# A nanobody against a C_GCAxxG_C_C family protein

Target, a C_GCAxxG_C_C family protein from a Candidatus Bathyarchaeota archaeon: MLLMLTDKTKGMLVNKALHYFNVEGWNCAESVYMAIFLDYYGMNVTPKTVSAYGGGIARTGSICGAVNVGVMAISQRFGRESVRQHPSHTQRPVLAFLKQIVSEFGAINCSQITKCQLSKLEGIREFRNGNVKENVCTPLLRKVVETFLYVVEE

Starting nanobody, numbered sequentially along the chain: QVQLQESGGGLVQAGGSLRLSCTASGRTSGILQMGWFRQAPGKDREFVAAILRSGIPTDNAGSVKGRFTISRDNAKNTVYLQMNSLKPEDTAVYYCAARVPPPTGSSRDTVYWGQGTQVTVSS

The two are predicted to dock like this:
Amino acid sequence: MLLMLTDKTKGMLVNKALHYFNVEGWNCAESVYMAIFLDYYGMNVTPKTVSAYGGGIARTGSICGAVNVGVMAISQRFGRESVRQHPSHTQRPVLAFLKQIVSEFGAINCSQITKCQLSKLEGIREFRNGNVKENVCTPLLRKVVETFLYVVEE
Amino acid sequence: QVQLQESGGGLVQAGGSLRLSCTASGRTSGILQMGWFRQAPGKDREFVAAILRSGIPTDNAGSVKGRFTISRDNAKNTVYLQMNSLKPEDTAVYYCAARVPPPTGSSRDTVYWGQGTQVTVSS
Repeated sequence: MLLMLTDKTKGMLVNKALHYFNVEGWNCAESVYMAIFLDYYGMNVTPKTVSAYGGGIARTGSICGAVNVGVMAISQRFGRESVRQHPSHTQRPVLAFLKQIVSEFGAINCSQITKCQLSKLEGIREFRNGNVKENVCTPLLRKVVETFLYVVEE
Repeated sequence: QVQLQESGGGLVQAGGSLRLSCTASGRTSGILQMGWFRQAPGKDREFVAAILRSGIPTDNAGSVKGRFTISRDNAKNTVYLQMNSLKPEDTAVYYCAARVPPPTGSSRDTVYWGQGTQVTVSS
């Protein structure tokens, strides 16, 4: 490959996602979105369209917001532009990406990964009191961005 | 689909400086990364530096580290290579390259190349 990212540049992109998440206060979906769509793809967009993906889609505990945006990011690279094109070119790298997330975290749903039901006040309190953002979600965001870069750069 | 035009090459004395420019035209919205390669007579083309569309630079090749700086101006679709402290070993044809994600159905990125610009560093 004549042009490729260095490990230093990949690390910088991961750290941007973590900075958005842990320092600036963006949710998991917004943080991964900016690190990939703004900082990697260089698109002139805001994270507005993914704001509701936090907490596994509006705190319902469904698919993790970071994982959802990782799928969107792979689709940005390999997605089809016509119904006449076969979708497997996008589906295969997405399946590889999801397999890596499940291998490390056991699931792709926010409620299963965090073990908190964020739709309930008690779940929100458990999330905060257990430092789940730092101990669970932060490593997950790192894995999402790293796995995305592996899938599209390899 | 993407055309690259280099400029700024020429003859310069050792220790001097040059700035190369590369302007992209055509379907530039898909360019993910732009960079510079060089080829000295009788040698393989070698990587020099690259930059993402977002402006994040990659590491430079070790032989030019600390002396060359890559930058870009997205409004002009132009990348620059500032070459300082030039040495006779830097004499080469410098090629601009642009990496574009493949069209649907392909697994390899497409790399577009400029025609090259000659840099000659005299001792």

All structures and binding effects here are a model's predictions, not measurements.

## CDR2 and CDR3 contacts

The first step changes the binder's arginine 99 to histidine. This CDR3 arginine lies against target Leu3 and forms a salt bridge with target Glu153. Predicted affinity is much lower, so the starting design remains the template. The variant cannot be placed reliably, perhaps because the shorter, mostly neutral histidine cannot replace the bridge.

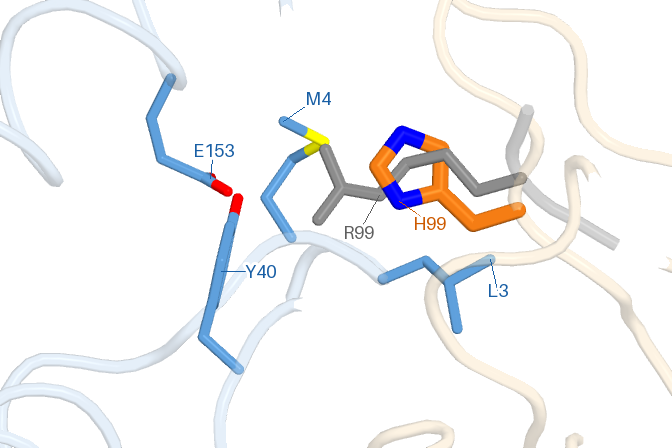
Arginine 99 to histidine near target Leu3 and Glu153, with the old side chain gray, the new one orange and target residues blue. Each close-up shows one of several predicted models, with close polar atoms joined by dashes; the description keeps to bonds found in a majority of the models.

The next step combines leucine 52 to valine and arginine 53 to leucine in CDR2 with aspartate 109 to glutamine in CDR3. The original residues respectively touch target Leu5, hydrogen-bond to the target's Gly42 backbone and pair with target Arg77. The set is predicted to be very damaging and is dropped. No dependable binding geometry emerges, and no single substitution can be blamed.

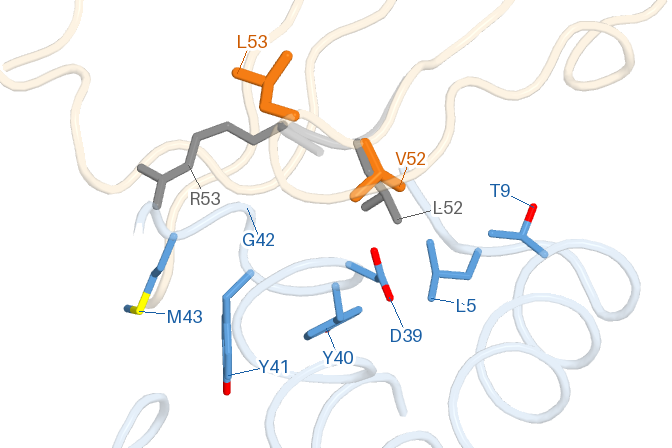
Leucine 52 to valine and arginine 53 to leucine, overlaid on the template's pose near target Leu5 and Gly42.

## Near the target's N-terminus

Valine 111 to asparagine alters a CDR3 residue with no lasting target contact. Predicted affinity is higher, and the variant becomes the template. Asn111 rests against target Leu2, binder Gln33 hydrogen-bonds to the target's Met4 backbone, and binder Ala97 meets target Leu3. A polar amide may help settle this loop, whose backbone offers hydrogen-bond partners.

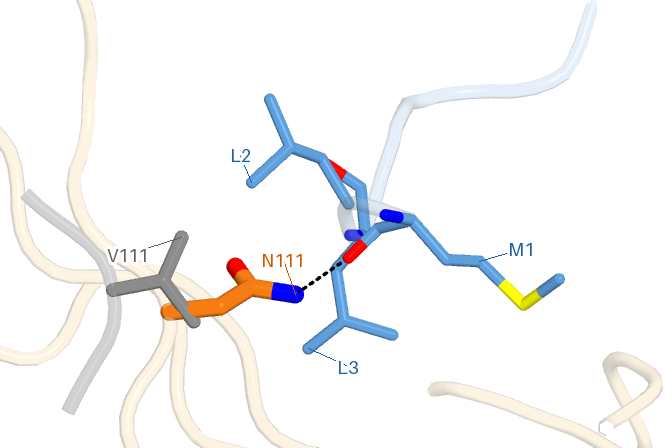
Valine 111 to asparagine beside target Met1, Leu2 and Leu3.

Aspartate 109 to threonine replaces the acid paired with target Arg77. This is predicted to be harmless but brings no gain, so the template stands. Thr109 only grazes target Leu2, suggesting that the salt bridge contributes little.

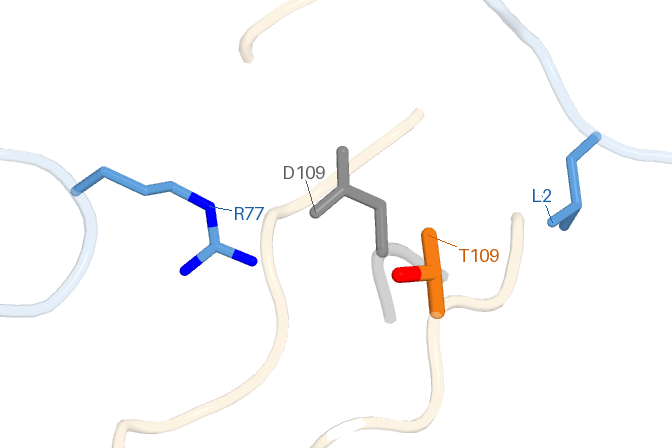
Aspartate 109 to threonine with target Leu2 and Arg77.

In CDR1, glutamine 33 to methionine changes a residue that contacts target Leu3 and hydrogen-bonds to the target's Met4 backbone. The substitution is predicted to improve binding and is kept. Met33 lies along target Leu3, Met4 and Leu5. Binder Arg99 and Asp109 now reach target Leu2, and Arg99 hydrogen-bonds to the target's Leu3 backbone. Nonpolar contact with this greasy stretch probably outweighs the lost hydrogen bond.

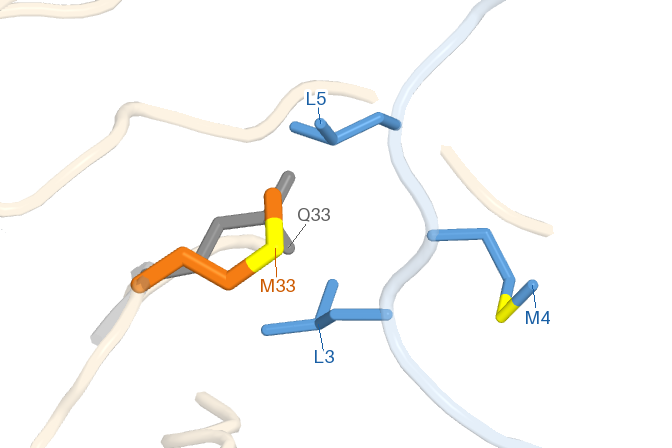
Glutamine 33 to methionine beside target Leu3, Met4 and Leu5.

Glycine 35 to arginine in CDR1 comes together with aspartate 109 to alanine and threonine 110 to methionine. Gly35 brushes target Leu3, Asp109 contacts target Leu2 and Arg77, and Thr110 skims target Leu2. The combination is expected to hurt badly and is discarded. The modelled complex is too uncertain to interpret, though crowding by the arginine is plausible.

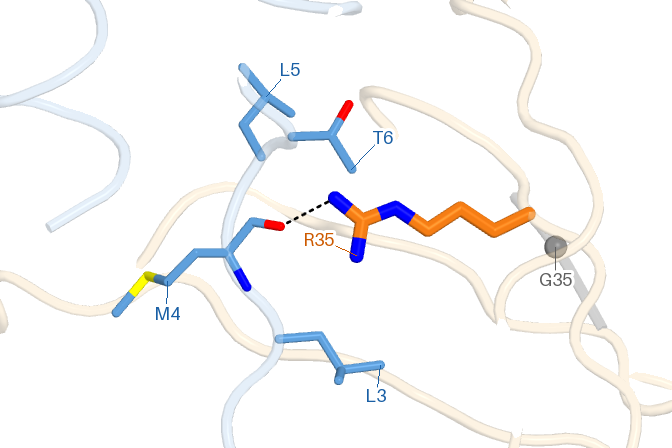
Glycine 35 to arginine near target Leu3, Met4, Leu5 and Thr6.

## Around the target's Tyr40 and Tyr41

This step makes the substitutions arginine 53 to lysine, proline 101 to leucine and proline 103 to arginine. Arg53 sits against target Gly42, while in CDR3 Pro101 meets target Arg77 and Pro103 is at the fringe of target Glu81. Together they are predicted to be advantageous, and all enter the template. Lys53 and Arg103 keep their predecessors' contacts, while Leu101 lies against target Tyr41. Backbone hydrogen bonds appear from binder Pro57 to target Thr9 and from binder Gly105 to target Arg77, and binder Ile56 meets target Met12. Leucine suits an aromatic neighbor, but the credit cannot be divided.

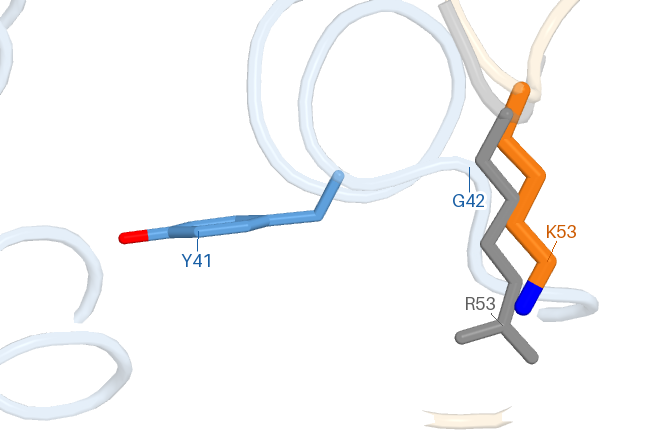
Arginine 53 to lysine near target Tyr41 and Gly42.

Leucine 32 to glycine removes a CDR1 side chain nestled against target Tyr40 and Tyr41. It is predicted to impair binding severely and is not adopted. Gly32 makes no stable contact, binder Leu101 leaves target Tyr41, and the backbone bonds of binder Pro57 and Gly105 disappear. The leucine probably anchors a hydrophobic cluster that positions the neighboring loops.

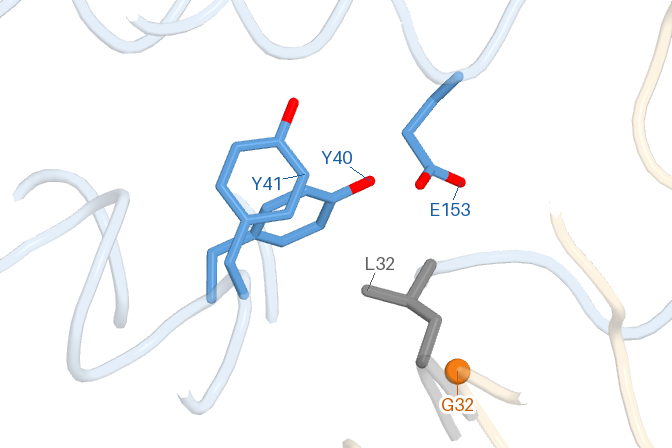
Leucine 32 to glycine beside target Tyr40 and Tyr41.

## The target's N-terminal segment and helical face

Methionine 33 to glutamine restores the original residue where methionine covers target Leu3, Met4 and Leu5. Predicted affinity is lower, so Met33 stays. Glutamine regains its hydrogen bond to target Met4, but the contacts that binder Arg99 and Asp109 gained alongside methionine vanish. This again suggests that nonpolar packing is worth more here.

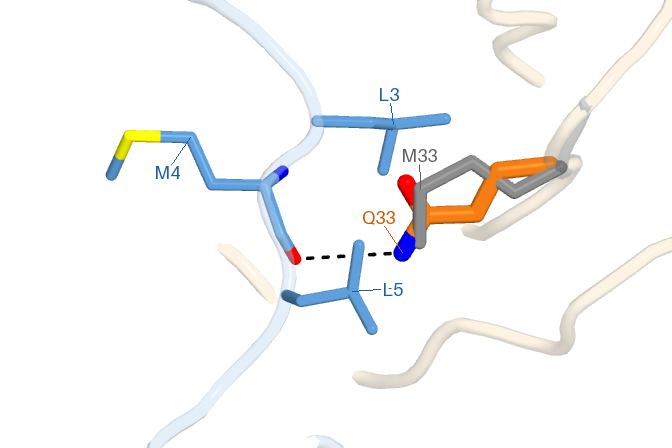
Methionine 33 to glutamine beside target Leu3, Met4 and Leu5.

Asparagine 111 to histidine replaces a residue that now hydrogen-bonds to the backbone of target Met1 and Leu3 and touches target Leu2. The change is predicted to be tolerated, and the template is unchanged. His111 keeps the Leu3 bond and lies against both target leucines, while binder Arg99 and Asp109 lose target Leu2. Either side chain can donate a hydrogen bond, which may explain the tie.

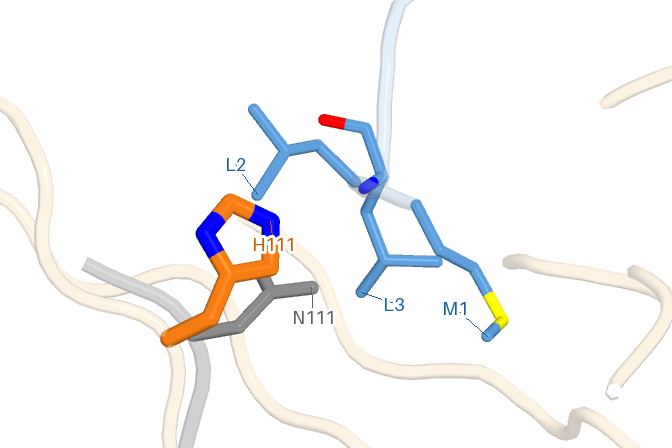
Asparagine 111 to histidine beside target Met1, Leu2 and Leu3.

Leucine 52 to serine shrinks a residue that in this template contacts target Tyr40. It is predicted to be very harmful and is set aside. Ser52 has no persistent partner, binder Asp59 loses its packing with target Lys8, and framework Trp113 leaves target Met1. A small polar group likely leaves a hydrophobic gap unfilled.

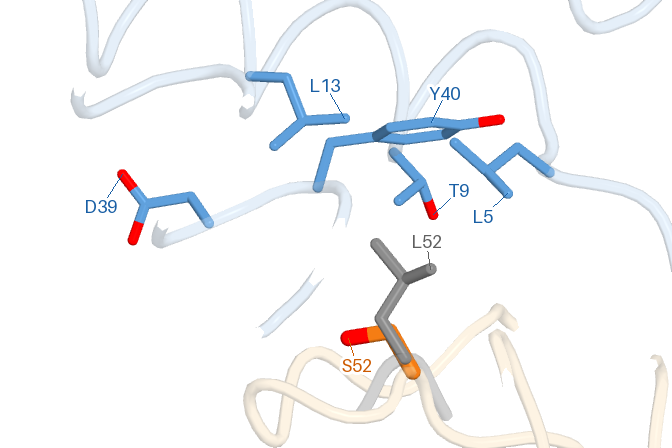
Leucine 52 to serine near target Leu5, Leu13 and Tyr40.

Next come serine 54 to alanine, leucine 101 to isoleucine and arginine 103 to lysine. Ser54 hydrogen-bonds to the target's Asp39 backbone, Leu101 meets target Tyr41, and Arg103 grazes target Glu81. Predicted affinity is about the same, and the template is retained. Ala54 still touches Asp39, Ile101 reaches target Tyr41 and Arg77, and Lys103 remains peripheral. The serine's hydrogen bond seems dispensable, unless the other changes compensate.

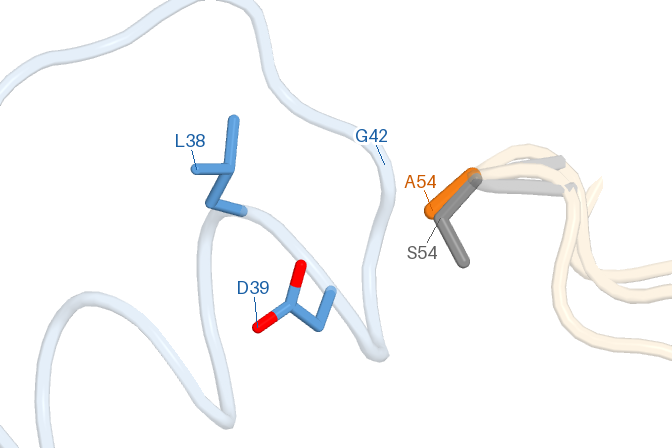
Serine 54 to alanine near target Leu38, Asp39 and Gly42.

Glycine 35 to arginine is now tried alone, at a position that just brushes target Leu3. Predicted affinity is far lower, so glycine stays. Arg35 contacts target Leu2 and Leu3, but binder Met33 loses target Leu3 and Met4, and framework Phe37 loses target Met1. The bulky, charged side chain probably displaces the target's N-terminus, which could also explain the earlier combined result.

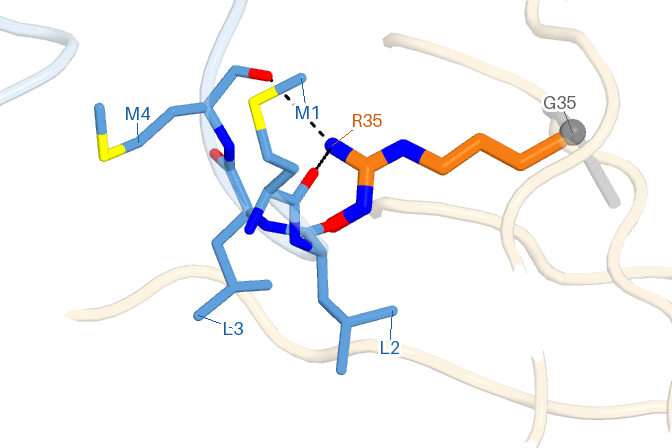
Glycine 35 to arginine near target Met1, Leu2, Leu3 and Met4.

## CDR2 and the CDR3 tip

Aspartate 59 to threonine removes a CDR2 acid that forms a salt bridge with target Lys8. The predicted effect is neutral, and Asp59 is kept. Thr59 makes no regular contact. Binder Thr58 gains a hydrogen bond to target Thr6 while binder Pro57 loses its bond to target Thr9, so the changes may roughly cancel.

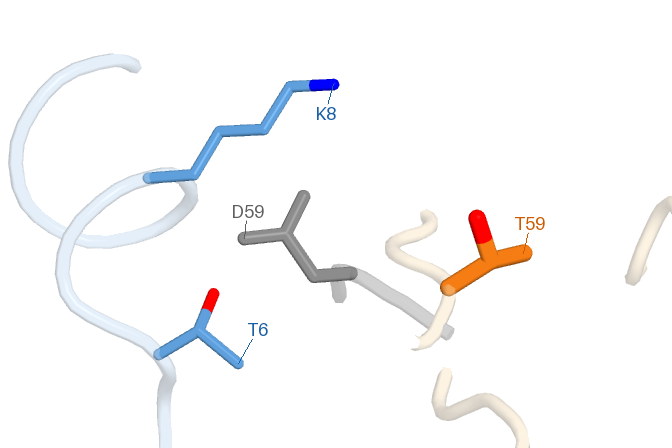
Aspartate 59 to threonine near target Thr6 and Lys8.

Another step joins lysine 53 to threonine, isoleucine 56 to alanine and alanine 98 to leucine. Lys53 meets target Gly42, Ile56 spans target Met12, Lys16 and Asp39, and Ala98 in CDR3 skims target Leu3. The set is expected to hurt and is not carried forward. Thr53 and Ala56 only graze target Gly42 and Asp39 respectively, and Leu98 adds no contact. Lost CDR2 packing is a likely cause, though no substitution is isolated.

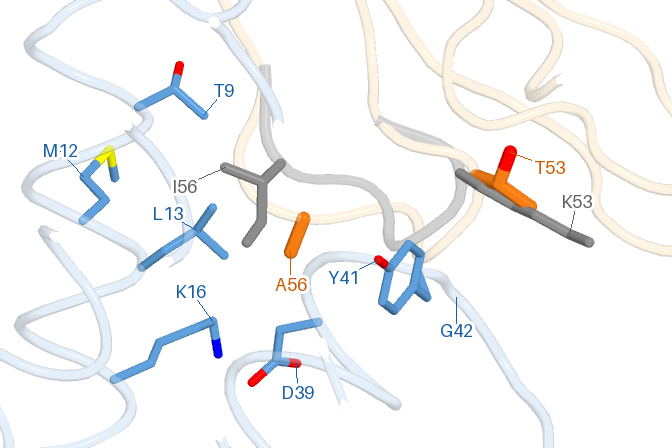
Isoleucine 56 to alanine and lysine 53 to threonine near target Met12, Lys16, Asp39 and Gly42.

Arginine 99 to histidine returns, with proline 102 to glycine and arginine 108 to threonine. Arg99 engages target Leu2, Leu3 and Glu153, Pro102 rests on target Arg77, and Arg108 lightly touches that same residue. The combination is predicted to be damaging, leaving the template as it is. His99 keeps the leucine contacts but lacks the salt bridge, Gly102 makes a backbone hydrogen bond to Arg77, and Thr108 loses touch. Binder Arg103 pairs with target Glu81, while binder Leu32 leaves target Tyr41. The missing Glu153 bridge fits the first step, although the other substitutions may contribute.

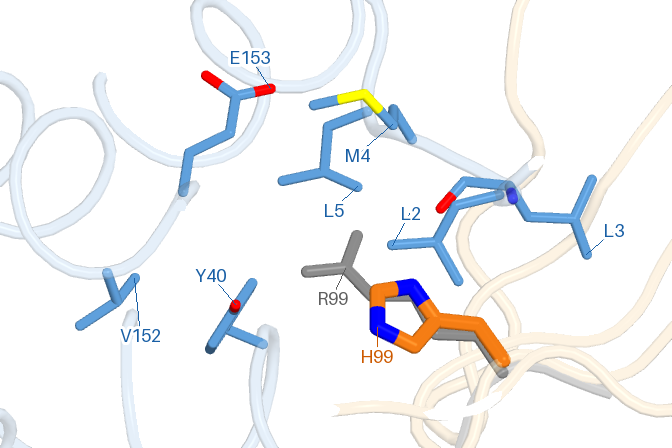
Arginine 99 to histidine near target Leu2, Leu3 and Glu153.

Leucine 52 to methionine revisits the residue against target Tyr40. It is predicted to be harmless, without an advantage, so leucine remains. Met52 reaches target Leu5 as well as Tyr40. Given the serine result, nonpolar bulk appears to matter more than exact shape.

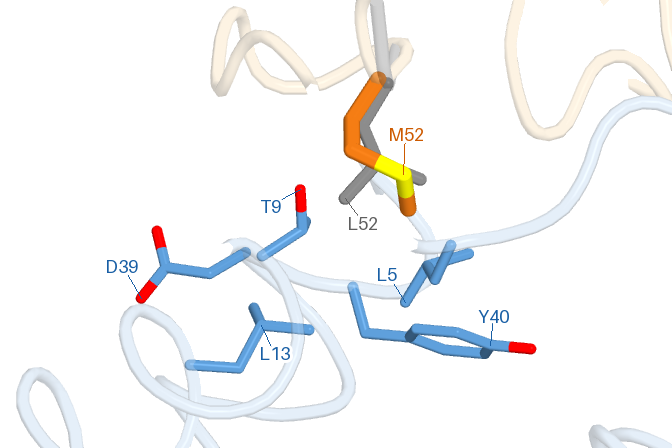
Leucine 52 to methionine near target Leu5 and Tyr40.

Arginine 103 to leucine changes a residue at the edge of target Glu81. Predicted affinity is essentially unchanged, and the template holds. Leu103 is just as peripheral, suggesting that charge matters little here.

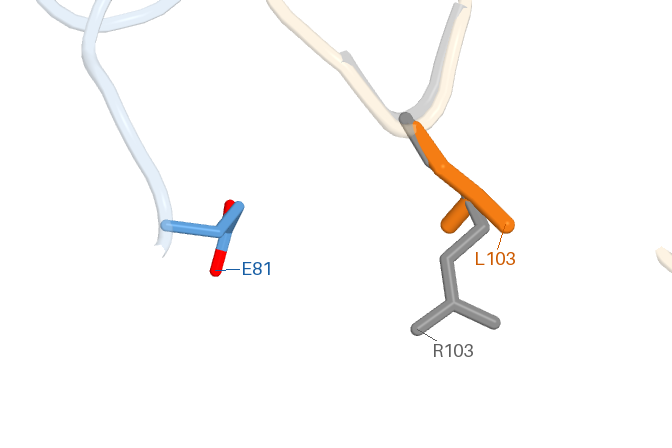
Arginine 103 to leucine beside target Glu81.

## What the target wants

The best design carries valine 111 to asparagine, glutamine 33 to methionine, arginine 53 to lysine, proline 101 to leucine and proline 103 to arginine. Its predicted affinity is much higher than the starting nanobody's, and its interface is modelled with confidence.

Final sequence: QVQLQESGGGLVQAGGSLRLSCTASGRTSGILMMGWFRQAPGKDREFVAAILKSGIPTDNAGSVKGRFTISRDNAKNTVYLQMNSLKPEDTAVYYCAARVLPRTGSSRDTNYWGQGTQVTVSS

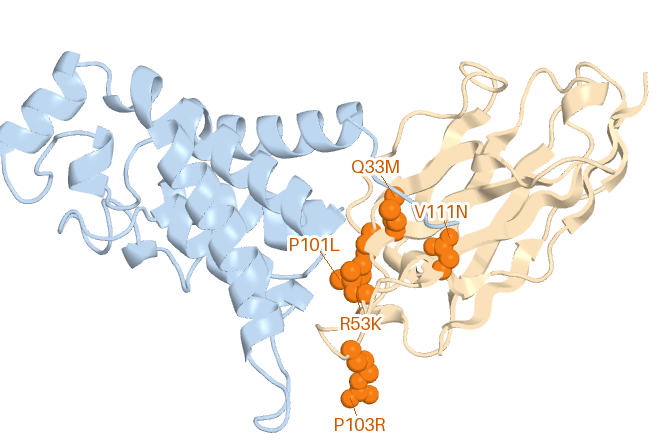
The final complex, with the target pale blue, the binder pale orange and side chains that differ from the start as orange spheres.

The predictions favor a binder that cradles the target's hydrophobic N-terminus, Met1 to Leu5. That means methionine at binder position 33, a hydrogen-bond donor such as asparagine or histidine at 111, and room left by glycine at 35. Against target Tyr40 and Tyr41, they favor nonpolar bulk: leucine at binder position 32 and leucine or methionine at 52. Leucine or isoleucine at 101 and isoleucine at 56 also appear suitable, on evidence from combined substitutions only.

Among charged contacts, binder Arg99 with target Glu153 seems worth preserving, whereas the charges at binder positions 59, 103 and 109 can each be given up with little predicted effect. The predictions argue most clearly against stripping the hydrophobic side chains at 32 or 52, putting arginine at 35, or shortening Arg99 to histidine.